User: I'm looking at a nanobody designed against an OmpR family DNA-binding response regulator from Sphingobium. How does it sit?

Target: MNAPTKARTIMIVEDEAMIALMLEDFVESLGHHLHGVAATVEEGCALAKEGDFDLAILDCNLAGEQVWPVVDVLVERSIPYILSSGGSLTEIPPEYAGGPMLEKPYTINTIAELLATVD

Starting nanobody: QVQLVESGGGSVQPGESLRLSCQASGRTISDFFMAWYRQAPGKQRELVARISPYGRTNYGDSAWGRFTISRDNTRNTVYLQMTSLNVEDTAVYYCNGIDIDDVFSPDEDDYWGRGTQVTVSS

Advisor: All structures and binding outcomes here are computed, not measured. Numbering is sequential along each chain, without an antibody scheme.

The nanobody's Phe33, in CDR1, and Arg50, in CDR2, cover a hydrophobic helical patch around target Met18 and Leu21. CDR2 also meets the target's acidic Glu24, Asp25 and Glu28, while CDR3 covers its Ile19, Met22, Phe26 and the loop around Pro105. Each design is made from the template, meaning the best design so far.

User: Phe33 touches target Met18, Leu21 and Met22, and Arg56 forms salt bridges with the acidic patch. Does F33Y+R56S make this a weaker binder?

Advisor: Yes, it is predicted to be weaker. Tyr33 keeps the packing, and both new residues hydrogen-bond to target Asp25, which probably cannot make up for the lost salt bridges.

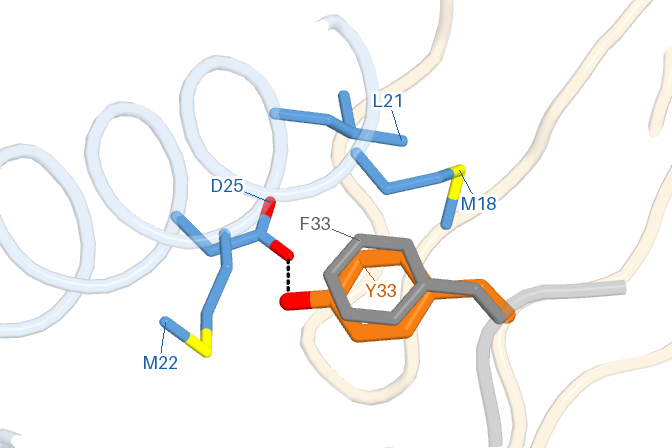
F33Y beside target Met18, Leu21, Met22 and Asp25, with the old side chain gray, the new one orange and target residues blue. The close-ups each come from a single predicted structure, whose polar contacts are dashed; the discussion ignores those that don't recur across predictions.

User: Arg50 rests on target Met18 and Leu21, and Arg56 pairs with the acids. What happens to binding with R50K+R56N?

Advisor: It is expected to go down. No reliable pose emerges, though losing the charge at 56 is again a plausible cause.

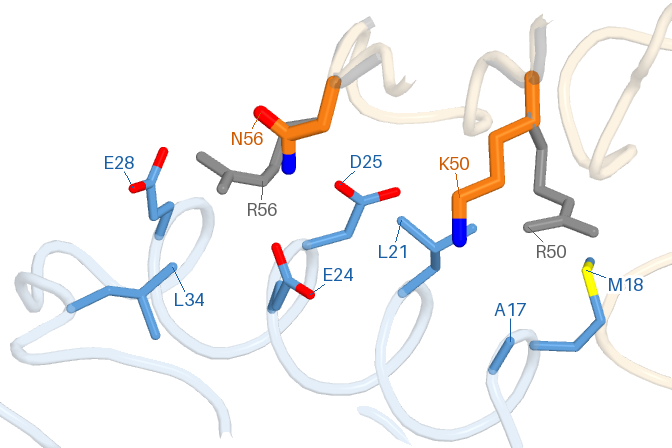
R50K+R56N laid onto the template's pose, near target Met18, Leu21, Glu24, Asp25 and Glu28.

User: Phe33 covers the hydrophobic patch, and Tyr54 touches target Asp25 and Phe26. Quick check on F33M+Y54R: gain, loss, or wash?

Advisor: A large predicted gain, and this becomes the template. Met33 keeps the same partners. Arg54 lies against target Asp25, Glu28 and Ser29, with a backbone hydrogen bond to Asp25, and the nanobody's Asn58 gains a hydrogen bond to the target's Ala17 backbone. Flexible packing and added charge near the acids may both help.

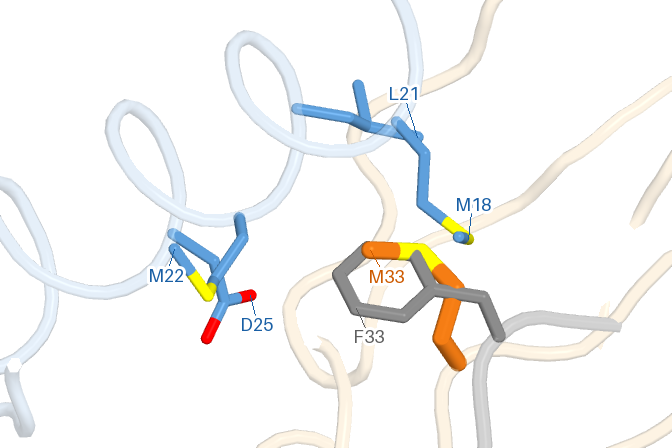
F33M beside target Met18, Leu21, Met22 and Asp25.

User: Asn58 now has that bond, and Ile100 touches target Met22, Asp25 and Phe26. Does N58V+I100N weaken binding?

Advisor: Yes, predicted binding is far weaker, with no dependable pose. Valine cannot make a side-chain hydrogen bond, which may matter, but neither substitution is isolated.

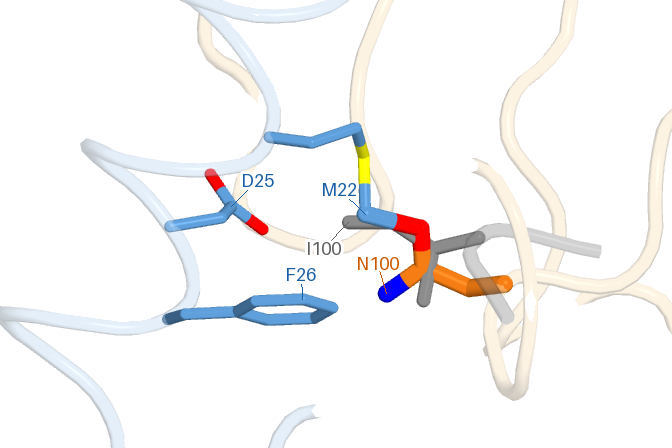
I100N beside target Met22, Asp25 and Phe26.

User: With Arg50 on the hydrophobic patch and Asn58 bonded to target Ala17, what happens in R50K+N58Y?

Advisor: Modelled binding goes down. Lys50 keeps arginine's partners, and Tyr58 leans on target Ala17 and Leu21. That packing seems a poor trade for the hydrogen bond.

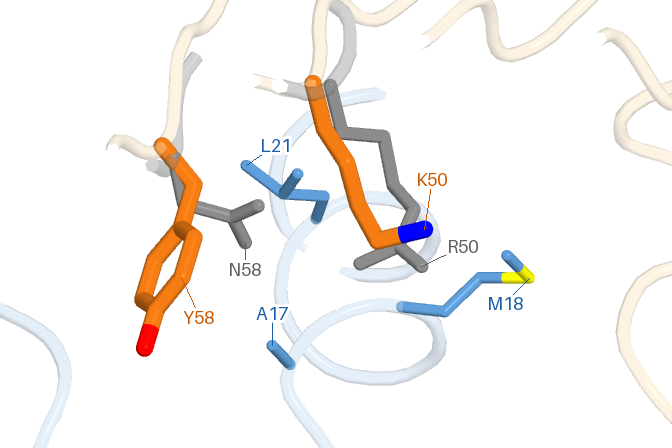
R50K+N58Y beside target Ala17, Met18 and Leu21.

User: Arg54 meets target Asp25, Glu28 and Ser29, while Arg56 bridges to Glu24 and Glu28. Is R54P+R56N a gain, loss, or wash?

Advisor: A large predicted loss. Pro54 touches only target Asp25, and Asn56 hydrogen-bonds to Asp25 and Glu28. Removing both positive charges probably leaves the acidic patch poorly matched.

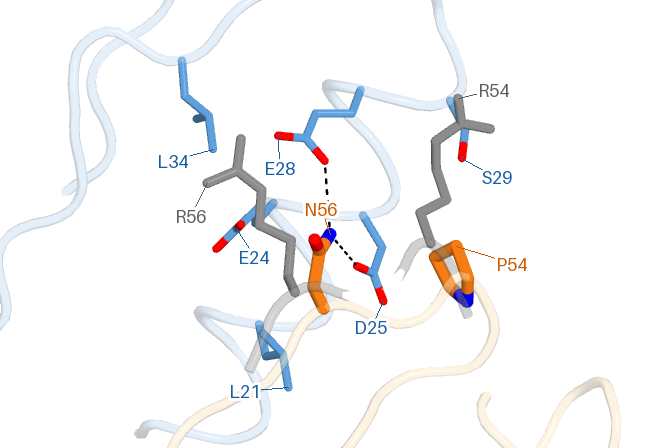
R54P+R56N beside target Glu24, Asp25, Glu28 and Ser29.

User: Asn58 bonds to target Ala17, and Asp101 only grazes target Phe26. Does N58F+D101L give a weaker binder?

Advisor: Yes, weaker in the prediction. Phe58 touches target Ala17 without the hydrogen bond, a likely cost, and Leu101 finds no lasting contact.

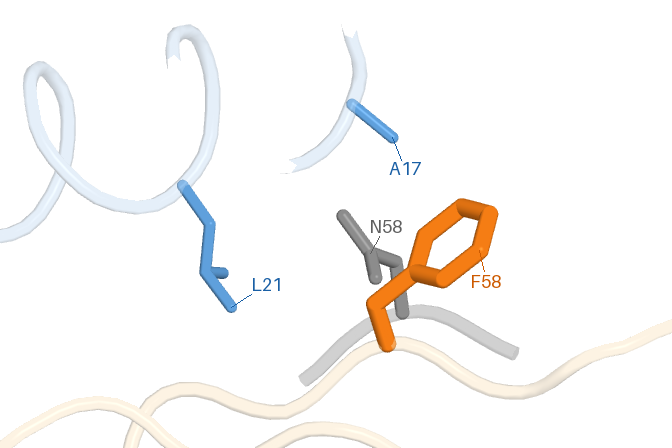
N58F beside target Ala17 and Leu21.

User: Ser52 touches target Leu21 and hydrogen-bonds to Asp25, which Arg54 also contacts. What happens with S52Y+R54G?

Advisor: Predicted binding drops sharply, and the pose is uncertain. Tyrosine may be too bulky for serine's place, while glycine gives up a charged side chain.

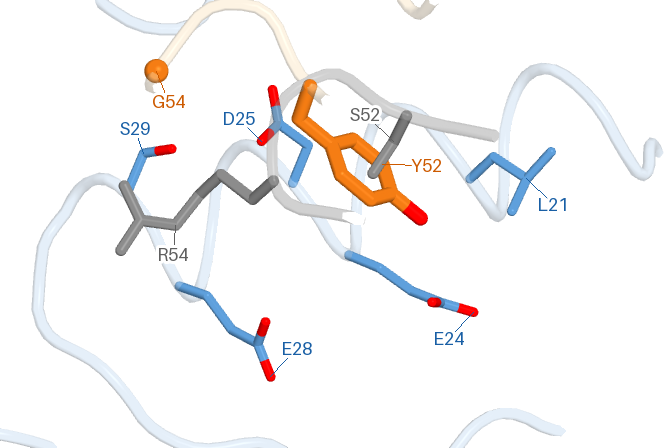
S52Y+R54G beside target Leu21, Asp25, Glu28 and Ser29.

User: Arg54 faces the acids, and Ile100 touches target Met22, Asp25 and Phe26. R54Y+I100F: gain, loss, or wash?

Advisor: A large computed loss. Tyr54 reaches target Phe26 and Ile108 but leaves Glu28, and Phe100 keeps target Met22 and Phe26. The nanobody's Asn58 also loses its bond. The rings may shift the fit as well as costing a charge.

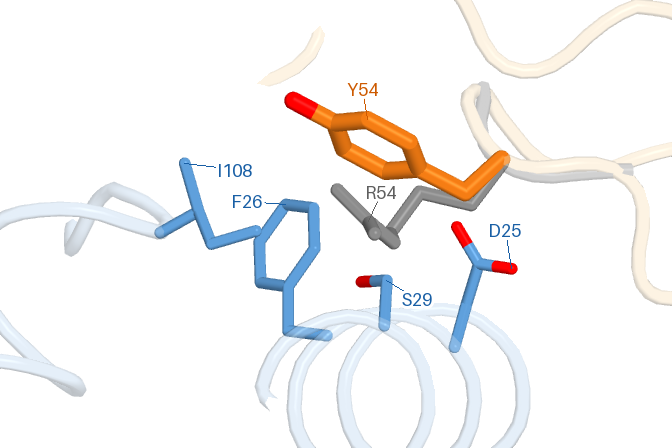
R54Y near target Asp25, Phe26, Ser29 and Ile108, with the template laid onto the new pose.

User: Asn58 bonds to target Ala17, and the nanobody's Phe104 touches target Ile19, Met22, Lys104, Pro105 and Tyr106. Does N58L+F104I weaken binding?

Advisor: Yes, it is modelled as weaker. Leu58 touches target Ala17 without bonding, and Ile104 no longer reaches target Met22. Either loss could be responsible.

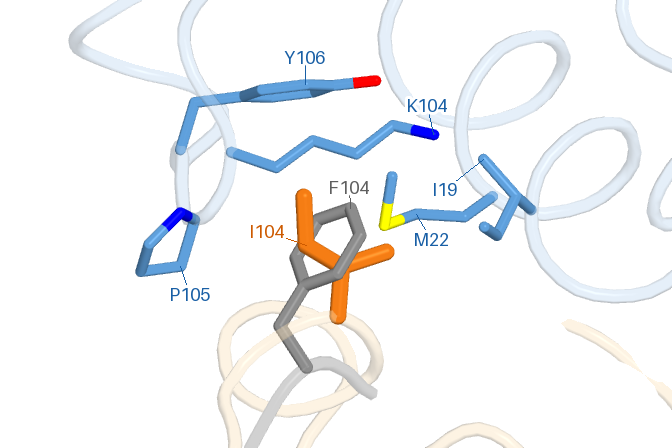
F104I beside target Ile19, Met22, Lys104, Pro105 and Tyr106.

User: Arg50 lies on target Met18 and Leu21, and Asp101 brushes target Phe26. What happens with R50Y+D101N?

Advisor: Binding is expected to fall. Tyr50 adds contact with target Ala17, while Asn101 only skims target Phe26 and Ile108. The nanobody's Asn58 loses its bond, perhaps displaced by the ring.

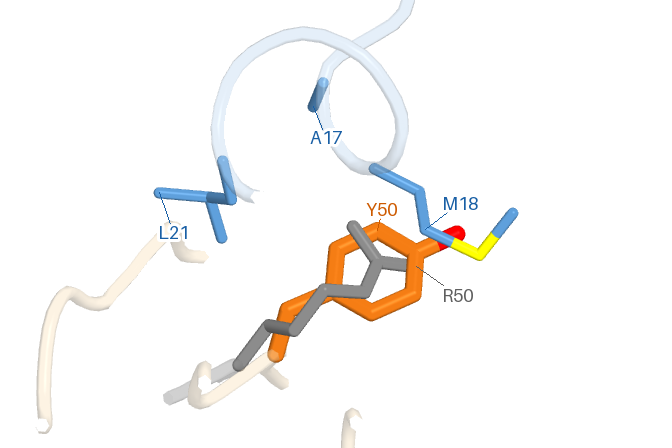
R50Y beside target Ala17, Met18 and Leu21.

User: Ser52 bonds to target Asp25, and Phe104 spans the target's helix and loop. Gain, loss, or wash for S52K+F104V?

Advisor: A large predicted loss, without a trustworthy pose. Lysine may crowd position 52, and valine may be too short to span the gap.

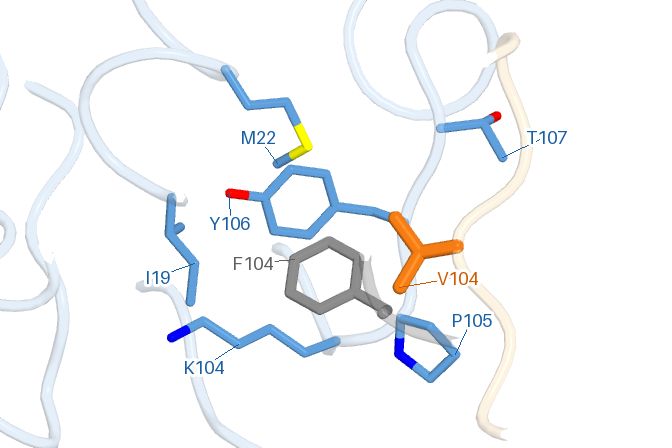
F104V laid onto the template's pose, near target Ile19, Met22, Pro105 and Tyr106.

User: Phe32 has no stable target contact, and Met33 covers the hydrophobic patch. Does F32Y+M33F make binding weaker?

Advisor: Yes, predicted binding weakens. Tyr32 also lacks a steady partner, and Phe33 touches the same patch, but the nanobody's Asn58 bond disappears and its Pro53 and Ile100 leave target Asp25. This suggests methionine seats the nanobody better, though an effect of Tyr32 is possible.

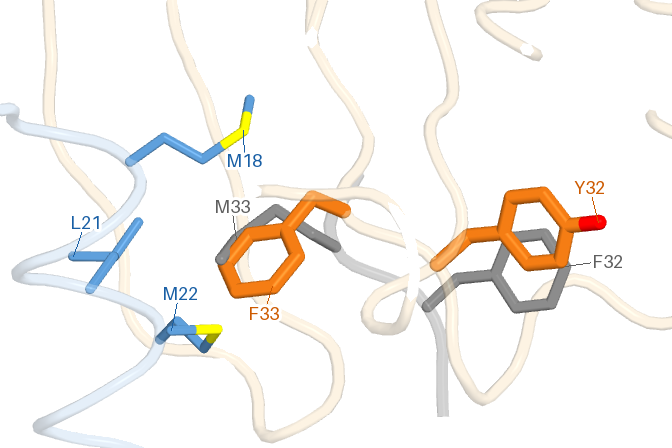
F32Y+M33F with target Met18, Leu21 and Met22.

User: Ile100 touches target Met22, Asp25 and Phe26, and Phe104 lies between the target's helix and loop. What happens with I100N+F104L?

Advisor: Predicted binding goes up, making this the template. Asn100 keeps target Met22 and Phe26 and hydrogen-bonds to Asp25. Leu104 holds target Ile19, Pro105, Tyr106 and, unlike isoleucine, Met22. The nanobody's Asp101 now touches target Thr107 and bonds to the Ile108 backbone. The gain may come from CDR3 settling differently, with neither substitution isolated.

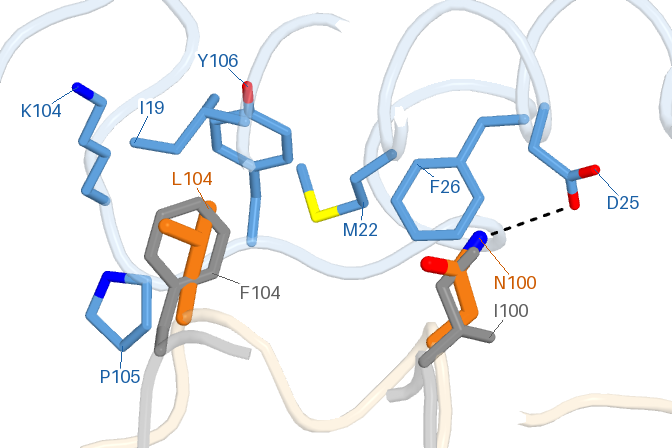
I100N+F104L beside target Ile19, Met22, Asp25, Phe26, Pro105 and Tyr106.

User: Asp101 has that new bond, and Arg54, beside the acids, now hydrogen-bonds to target Ser29. R54K+D101H: gain, loss, or wash?

Advisor: A modelled loss. Lys54 lacks the Ser29 bond and the contact with target Glu28, while His101 only grazes the target. Losing the bond to target Ile108 plausibly contributes.

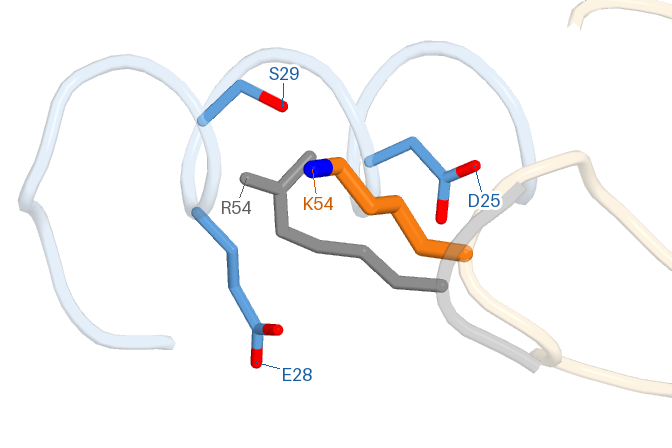
R54K beside target Asp25, Glu28 and Ser29.

User: Pro53 touches target Asp25, and Arg54 meets Asp25, Glu28 and Ser29. Does P53K+R54L weaken binding?

Advisor: Yes, it is computed to be weaker. Both new residues make backbone hydrogen bonds with target Asp25, but Leu54 misses target Ser29 and the nanobody's Asn100 loses its bond. Proline may help shape CDR2, or the charge may be better placed at 54.

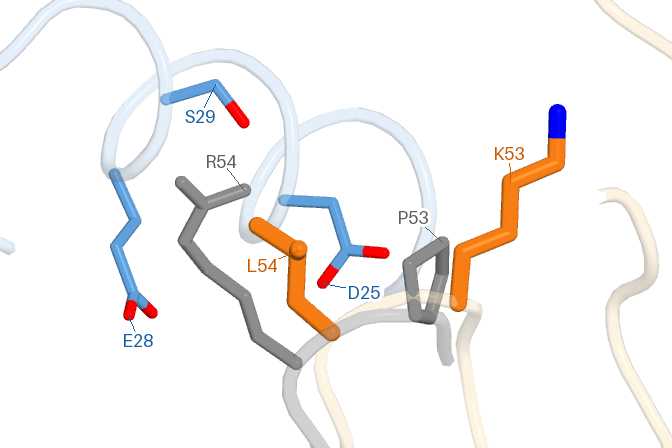
P53K+R54L beside target Asp25, Glu28 and Ser29.

User: Arg54 bonds to target Ser29, and Asn100 to target Asp25. What happens with R54K+N100I?

Advisor: Binding is predicted to rise, so this becomes the template. Lys54 touches target Asp25, Glu28 and Ser29, Ile100 covers target Met22, Asp25 and Phe26, and Arg56 gains a salt bridge to target Asp25. That bridge also appears with R54K+D101H, so the contacts don't fully explain the gain.

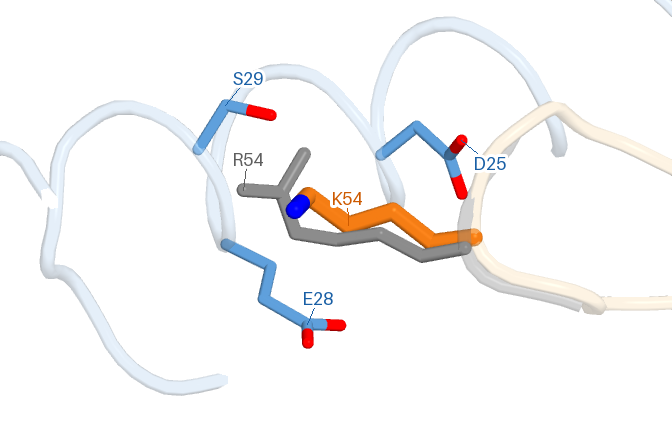
R54K with target Asp25, Glu28 and Ser29.

User: Which design is best overall?

Advisor: The one carrying F33M+Y54K+F104L relative to the start. It is predicted to bind far better, with a confidently modelled interface.

Its sequence: QVQLVESGGGSVQPGESLRLSCQASGRTISDFMMAWYRQAPGKQRELVARISPKGRTNYGDSAWGRFTISRDNTRNTVYLQMTSLNVEDTAVYYCNGIDIDDVLSPDEDDYWGRGTQVTVSS

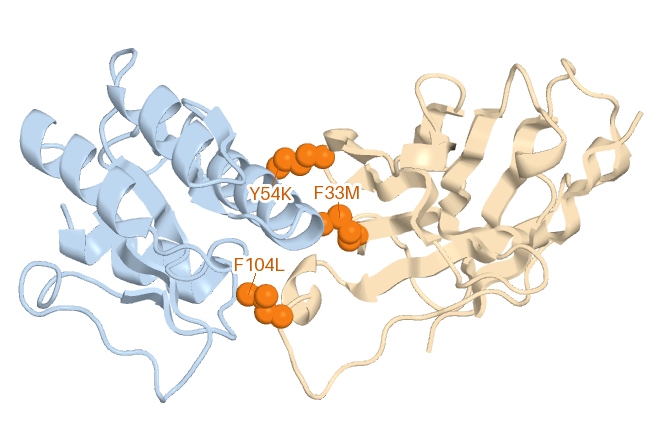
The final complex, with the target pale blue, the nanobody pale orange and side chains that differ from the start as orange spheres.

User: What does this target want from a binder?

Advisor: Substitutions come in pairs here, so preferences at single positions are inferences. The predictions favor positive side chains at nanobody positions 54 and 56, facing target Glu24, Asp25 and Glu28. Over the target's hydrophobic helix face and neighboring loop, they favor nonaromatic, hydrophobic side chains: Met33, Ile100, Val103 and Leu104, with Arg50 packing alongside. They also favor keeping the nanobody's small hydrogen-bonding residues: Ser52 for target Asp25, Asn58 for the target's Ala17 backbone, and probably Asp101 for its Ile108 backbone.

On the nanobody, the predictions argue against uncharged residues at 54 or 56, bulk at 52, hydrophobic or aromatic replacements at 58, and isoleucine or valine at 104.